Target, phage head-tail adaptor: MNPGKRDKRIIIEHKIAERRDEEGNTIPAGWEIFSKAWAKVETPVGSGFNSEVFKGNAEFVIRLINFTIPYRKGVHSDMRVQYRGKLFEIKSVIDIDEKHKDMCLICEERSNWQN

Starting minibinder: MLYVLKFLLLAAKIEAAYEATKDEKKKAELRALTPQADEKFIYVYRLARRGFYKTSKANYKKYSKIFKEALKKIQ

A model of the two together, with the target as the first chain:
Amino acid sequence: MNPGKRDKRIIIEHKIAERRDEEGNTIPAGWEIFSKAWAKVETPVGSGFNSEVFKGNAEFVIRLINFTIPYRKGVHSDMRVQYRGKLFEIKSVIDIDEKHKDMCLICEERSNWQN
Amino acid sequence: MLYVLKFLLLAAKIEAAYEATKDEKKKAELRALTPQADEKFIYVYRLARRGFYKTSKANYKKYSKIFKEALKKIQ
């Protein structure tokens, strides 16, 4: 295995507006594959951000996960990641050291997605 | 569009072969092949999603053969 462990495939999806095909039929708005990437997958559990930090008996487990991938032009925080059958909201996109070599997607798992 | 599904399954089969193999040489070859197959699948998928059916199917025929043969040679 490579050090750094970019051994997982992720799917980055973006939302595409309603449009028409070359025959004039309507293609509805929806999520489409933007890119797939080899990713290093990290759960920042050591900081307590993925813990049951809420004491109010509402156990909202904030499921944060970070995906480190090769730099991809055009990845934005209004996109989402699909990984292991789960969907993740991109909370932040970080160009590591501003060098356009690696980027980190700071993500939160969401169980339900609206249009 | 059955062919788009077939290409998706081919790309998934290549990724699954990468995950399953223990041979370091074969695993490296499959790791290199995986993004190549995904790229061409996404191109074919995108053309179909945008209504360019003839171009989409033509590219499927071309690339599915290439990746099926490449996978066979590695395994």

All structures and effects described here were computed, and none has been confirmed by experiment.

## Trial 1: K27Y, R31W

The binder mutations K27Y and R31W, both in helix 2, were predicted to diminish binding relative to the starting design, which remained the template. Binder R31 had hydrogen-bonded to the backbone of target R6 and rested against target W38, whereas K27 had no steady partner. The variant could not be placed reliably. Position 31 seemed the likelier cause, though it was not isolated.

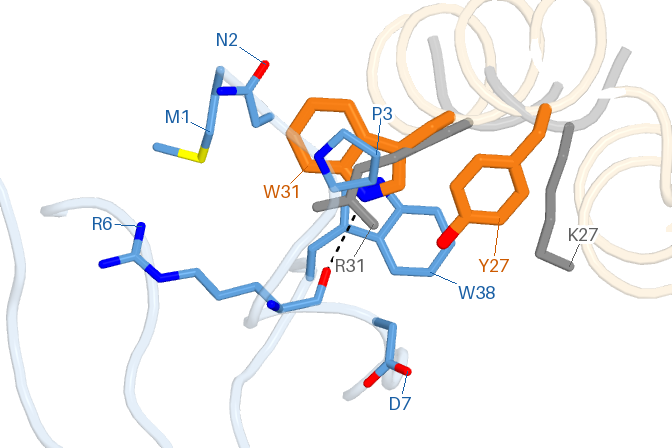
R31W and K27Y with target P3, R6, D7 and W38, showing old side chains in gray, new ones in orange and target residues in blue. Throughout, dashed lines are the polar contacts of just the one model drawn; only those that persist from model to model count as bonds in the text.

## Trial 2: Y45K

Y45K, in helix 2, was predicted to be harmful. The tyrosine had lain against target I33, and with lysine the binder's placement became uncertain. A flexible, charged side chain was probably a poor cover for that hydrophobic residue.

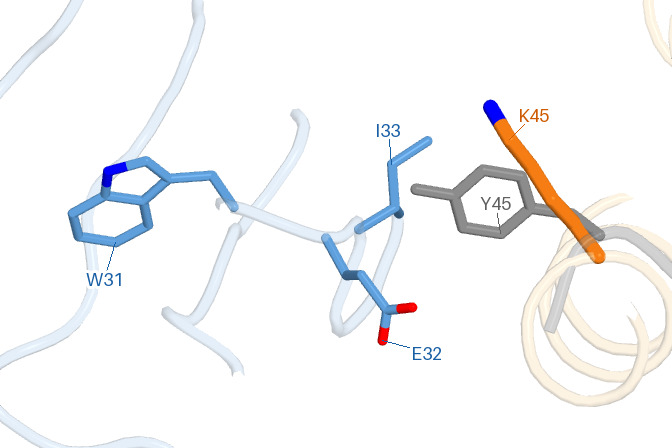
Y45K beside target W31, E32 and I33.

## Trial 3: Y18L, P35L, D38Y

With Y18L in helix 1 and P35L and D38Y in helix 2, the modelled interface deteriorated sharply. Binder Y18 had leaned on target W38, P35 had only grazed the target, and D38 had formed salt bridges with target R9 and K36. Removing an acid from this basic patch may explain why no dependable arrangement emerged, but the other mutations could have contributed.

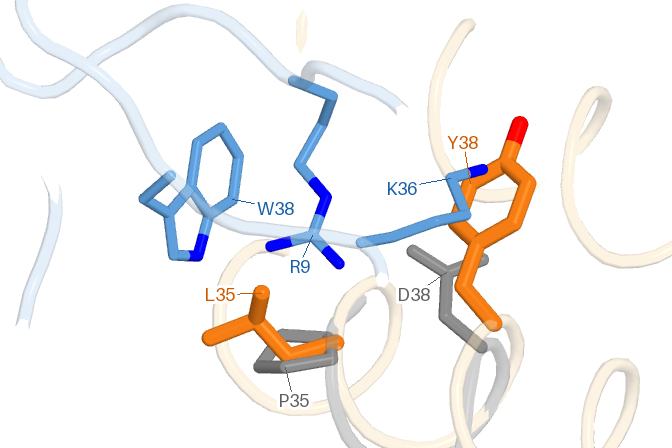
D38Y and P35L overlaid on the template's pose, with target R9, K36 and W38.

## Trial 4: E15S, R49A, R50G

Together, E15S, R49A and R50G were predicted to destabilize the complex greatly. Binder E15, in helix 1, had paired with target K36, while R49 and R50, at the end of helix 2, had paired with target E32. Small neutral residues cannot make these salt bridges, a loss that presumably outweighed any relief of repulsion from target R19.

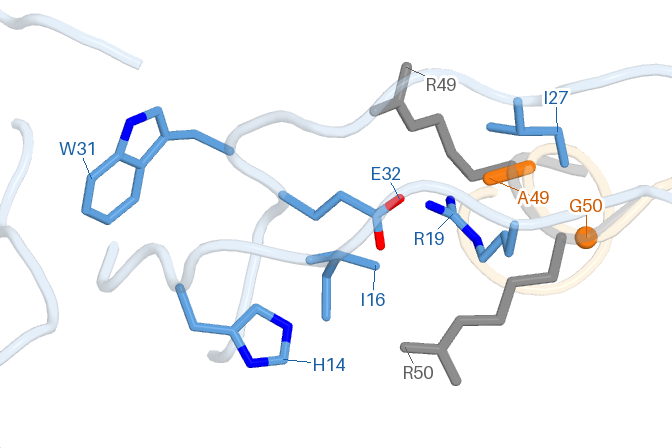
R49A and R50G on the template's pose, near target R19 and E32.

## Trial 5: R46Y

R46Y alone was predicted to be very harmful. This helix 2 arginine had hydrogen-bonded to the backbone of target F34. Tyrosine probably could not reproduce its reach and bonding geometry, although the variant's position was too uncertain to confirm this.

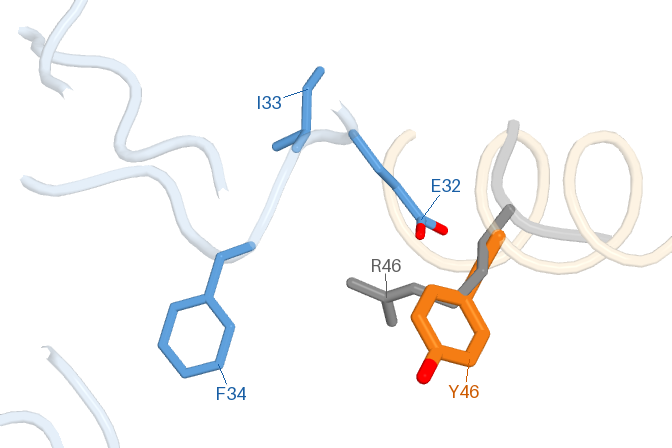
R46Y with target E32, I33 and F34.

## Trial 6: T34W, R49N, R50F

Combining T34W, R49N and R50F was predicted to diminish binding severely. Binder T34, in helix 2, had sat against target R9 and W38, where tryptophan may have been too bulky. The other mutations removed the positive charges facing target E32, so either site could have been responsible.

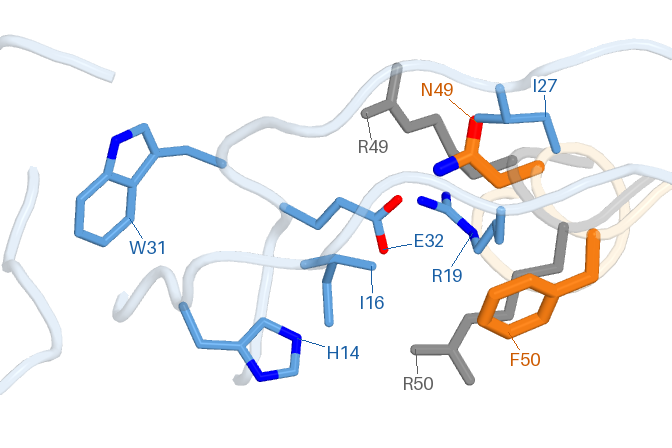
R49N and R50F superimposed on the template's pose, with target R19, W31 and E32.

## Trial 7: R49Y, R50K

After R49Y and R50K, the modelled interface deteriorated badly. Both arginines had formed salt bridges with target E32, and keeping a positive charge at binder position 50 did not preserve a well-defined complex. Arginine's broad hydrogen-bonding group may have mattered, or tyrosine may have fitted poorly.

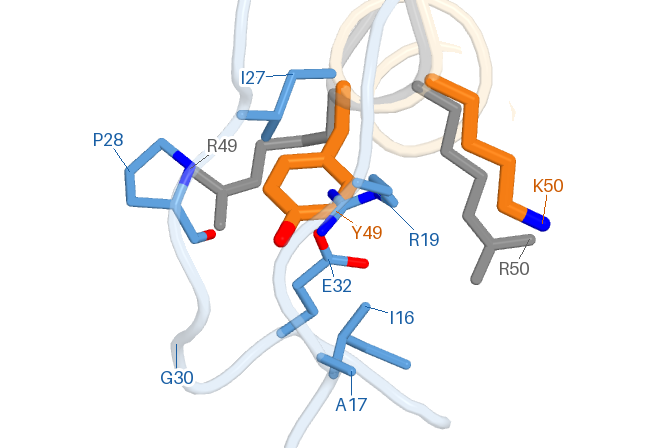
R49Y and R50K on the template's pose, beside target R19, I27 and E32.

## Trial 8: R31Y, R49E, G51R

R31Y, R49E and the loop mutation G51R were predicted to be strongly harmful as a set. They replaced the arginine contacting target R6 and W38, put an acid opposite target E32, and enlarged a glycine that had skimmed target D21, E22 and I27. Repulsion from target E32 was one plausible cause among several.

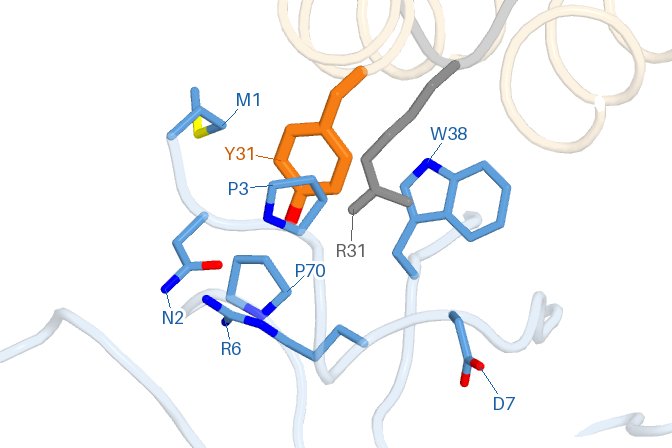
R31Y among target P3, R6, D7 and W38.

## Trial 9: Y45Q

Y45Q was predicted to destabilize the complex. Like lysine, neutral glutamine left the binder without a clear placement. This suggested that the cost at position 45 came from losing tyrosine's contact with target I33, more than from adding a charge.

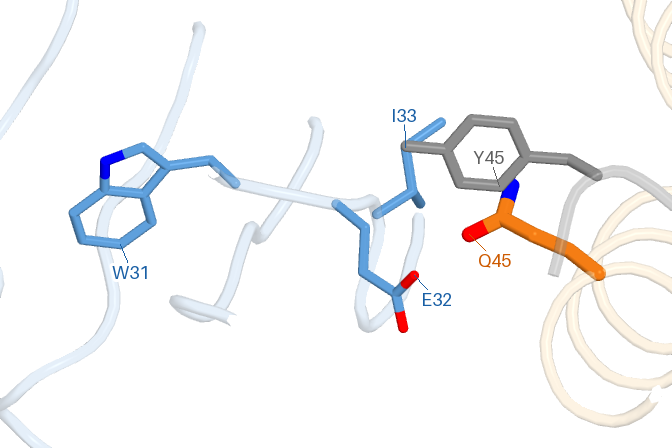
Y45Q next to target W31, E32 and I33.

## Trial 10: E19Y, T34I

With E19Y in helix 1 and T34I, the modelled interface improved, and this variant became the template. Binder I34 kept threonine's contact with target W38 but not with R9, while Y19 only brushed target D7, R9 and W38. Binder E15 switched its salt bridge from target K36 to R9. A more hydrophobic neighbour may have suited the tryptophan, but neither mutation was tested alone.

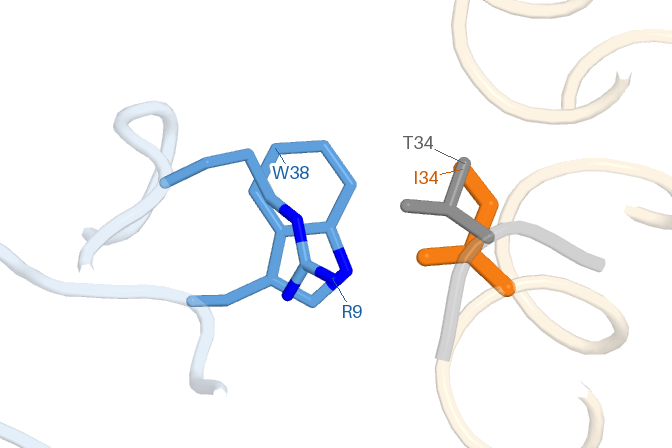
T34I with target R9 and W38.

## Trial 11: E15D, F52N

E15D and F52N were predicted to diminish binding greatly. Binder E15 had lain against target R9 and paired with its charge, whereas loop residue F52 had hardly reached target E22. Aspartate is one carbon shorter than glutamate, so lost reach was a reasonable explanation, though an effect on the loop remained possible.

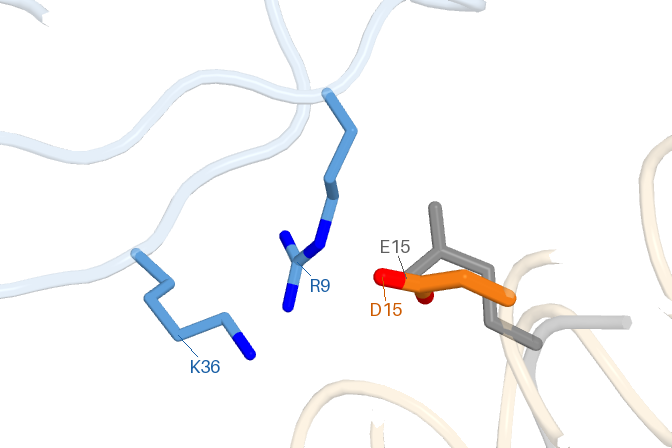
E15D near target R9 and K36.

## Trial 12: I34Y

On its own, I34Y was predicted to destabilize the complex severely. Isoleucine had nestled against target W38, and the tyrosine variant had no trustworthy placement. Together with the earlier variant containing T34W, this suggested little room for a large ring here.

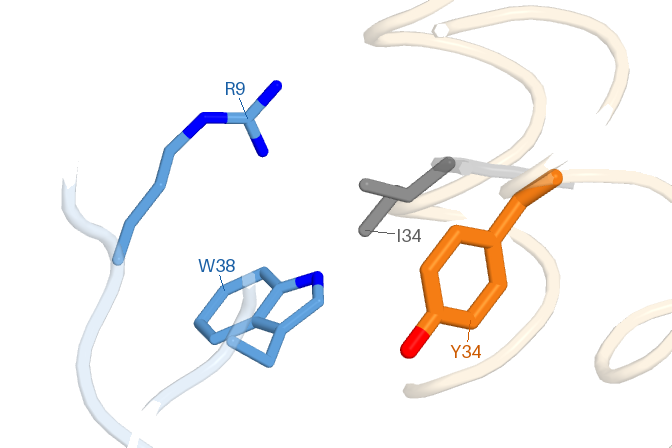
I34Y beside target R9 and W38.

## Trial 13: F41Y

F41Y, in helix 2, was predicted to be harmful. Phenylalanine had rested on target I33, but tyrosine made no lasting contact. Nearby binder Y45 also lost its contact with target E32 and its hydrogen bond to the I33 backbone. The added hydroxyl probably suited this hydrophobic spot poorly and disturbed the neighbouring ring.

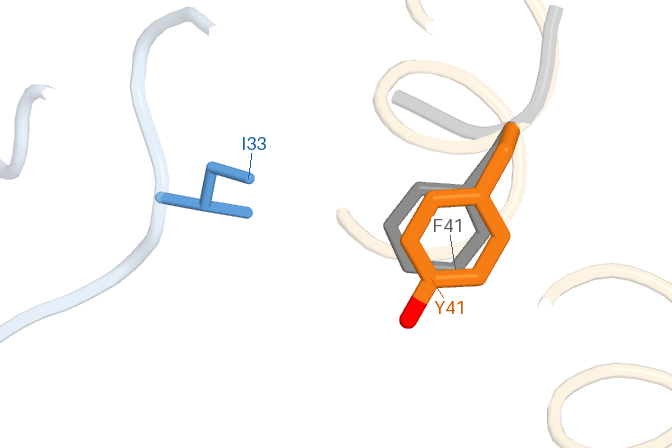
F41Y with target I33.

## Trial 14: I34R, Y45F

When I34R and Y45F were combined, the modelled interface deteriorated markedly. Binder Y45 had hydrogen-bonded to the backbone of target I33, which phenylalanine's side chain cannot do, and arginine replaced the isoleucine against target W38. The missing hydroxyl fitted the other results at position 45, but the two effects could not be separated.

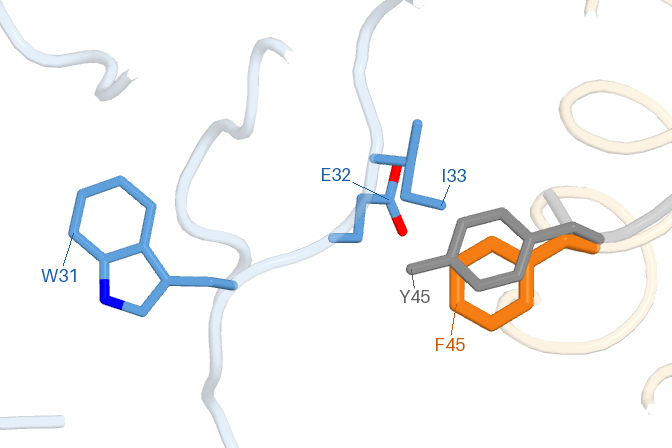
Y45F overlaid on the template's pose, with target W31, E32 and I33.

## Trial 15: E15R, R46D, R50D

The charge reversals E15R, R46D and R50D were predicted to be highly harmful. Binder E15 had paired with target R9 and binder R50 with target E32, so both attractions probably turned into repulsions. Aspartate at position 46 was also unlikely to keep arginine's bond to the backbone of target F34.

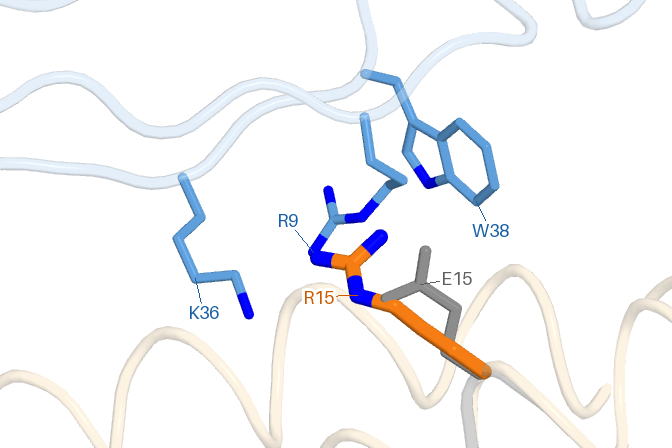
E15R on the template's pose, near target R9, K36 and W38.

## Trial 16: D38E, R46W, R49L

D38E, R46W and R49L were predicted to diminish binding drastically. Binder R49 had made only glancing contacts in this template, and D38E retained the charge facing target R9 and K36, albeit on a longer side chain. Given the R46Y result, losing the bond to target F34 was the leading suspect.

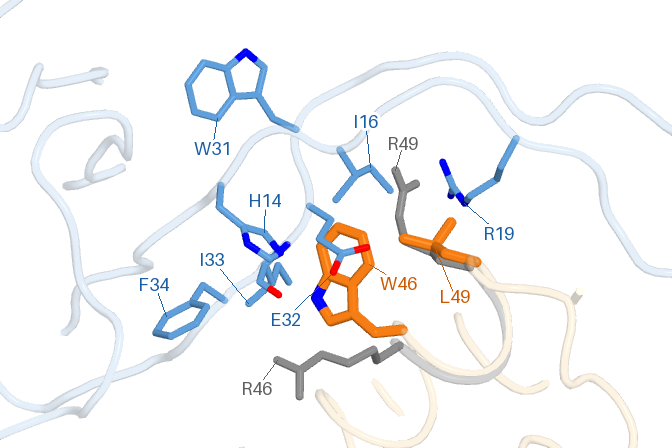
R46W and R49L superimposed on the template's pose, with target E32, I33 and F34.

## Trial 17: P35D

P35D was predicted to boost binding and was carried into the template. Proline had scarcely met target W38, whereas aspartate hydrogen-bonded to it. Binder Y18 and Y19 gained hydrogen bonds to target D7, the latter to its backbone. In exchange, binder D38 and I42 lost their packing against target K36, and binder R50 its salt bridge with target E32. Removing a proline may also have steadied helix 2.

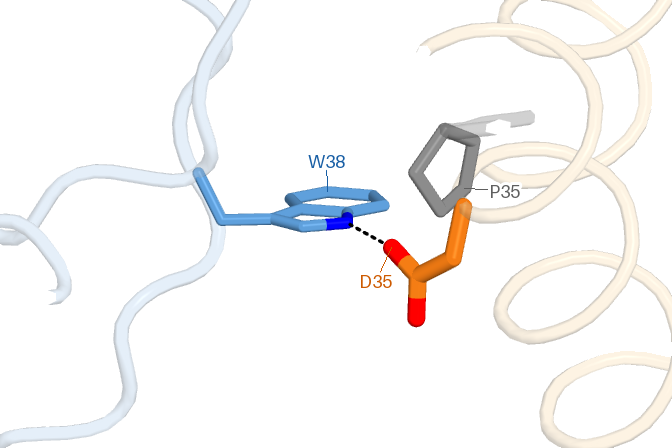
P35D beside target W38.

## Trial 18: L8E, R31H, I34K

L8E, R31H and I34K were predicted to stabilize the complex, and all three entered the template. Binder H31 kept the bond to the target R6 backbone, gave up a salt bridge with target D7, and added contact with target P3 and hydrogen bonds to W38. Binder K34 lay against target R9 and W38 despite the like charges of R9 and K36, while E8, in helix 1, stayed peripheral.

Binder D35 traded its bond to target W38 for a salt bridge with R9, and binder D38 and I42 settled back against target K36. Binder E15 lost its salt bridge and Y18 its hydrogen bond. Histidine's compact, polar ring may have driven the gain, but no variant isolated it.

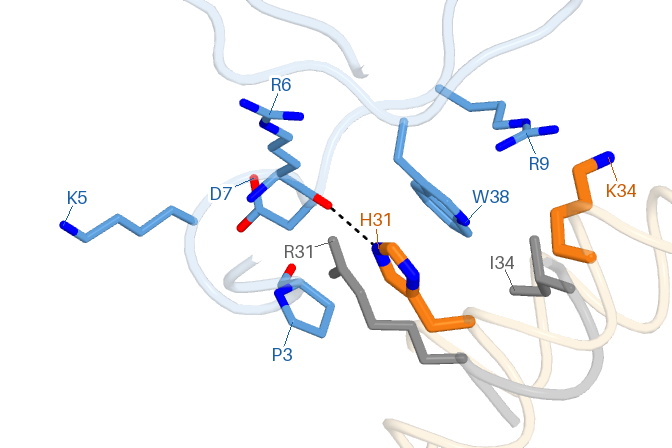
R31H and I34K with target P3, R6, D7, R9 and W38.

## Trial 19: R50N, F52Y

With R50N and F52Y, the modelled interface deteriorated steeply, and neither was kept. Binder R50 had lain along target R19 and formed a salt bridge with target E32, while F52 was marginal. Short, neutral asparagine probably could not replace those contacts.

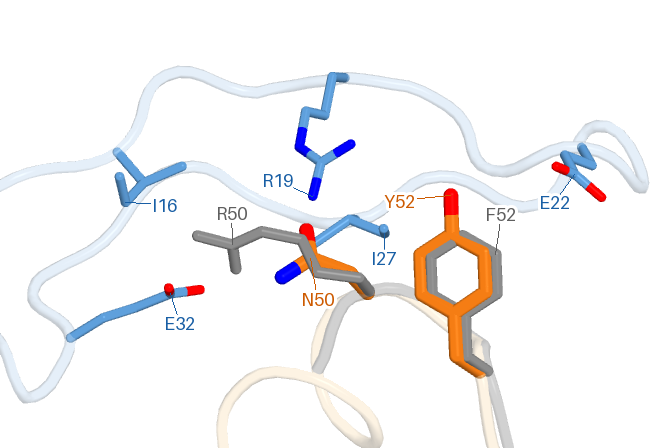
R50N and F52Y on the template's pose, near target R19, E22 and E32.

## Final design

The best design came from trial 18 and carried L8E, E19Y, R31H, T34K and P35D. It was predicted to bind far better than the start, with a confidently modelled interface.

Final sequence: MLYVLKFELLAAKIEAAYYATKDEKKKAELHALKDQADEKFIYVYRLARRGFYKTSKANYKKYSKIFKEALKKIQ

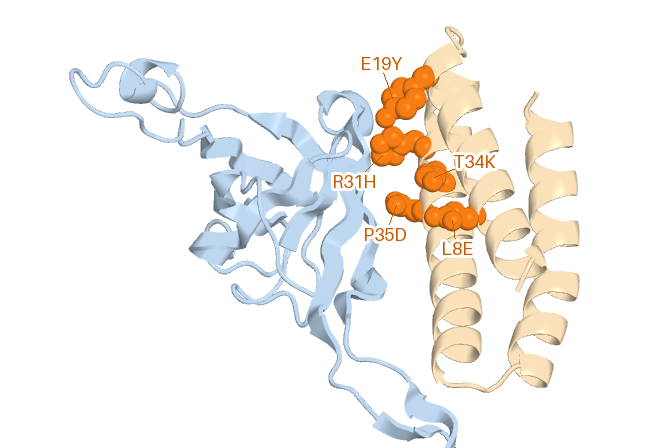
The final complex, with the target in pale blue, the binder in pale orange and side chains that differ from the start as orange spheres.

## What the target wants

The predictions favored an interface carried mainly by binder helix 2. Acids at binder positions 35 and 38 suited the basic patch of target R9 and K36, with binder E15 alongside. Target W38 was covered by binder Y18, Y19, H31 and a non-aromatic residue at 34, where isoleucine and lysine each appeared in an improved design. Target I33 was best served by binder F41, I42 and Y45, the last also bonding to its backbone. Arginines were favored at 46, for the target F34 backbone, and at 49 and 50, opposite target E32.

Single mutations argued against tyrosine at binder positions 34, 41 or 46, and against lysine or glutamine at 45. The predictions also disfavored tryptophan or tyrosine at 31 and replacing binder E15, D38, R49 or R50, even with like-charged residues where tried, although that evidence came only from combined mutations.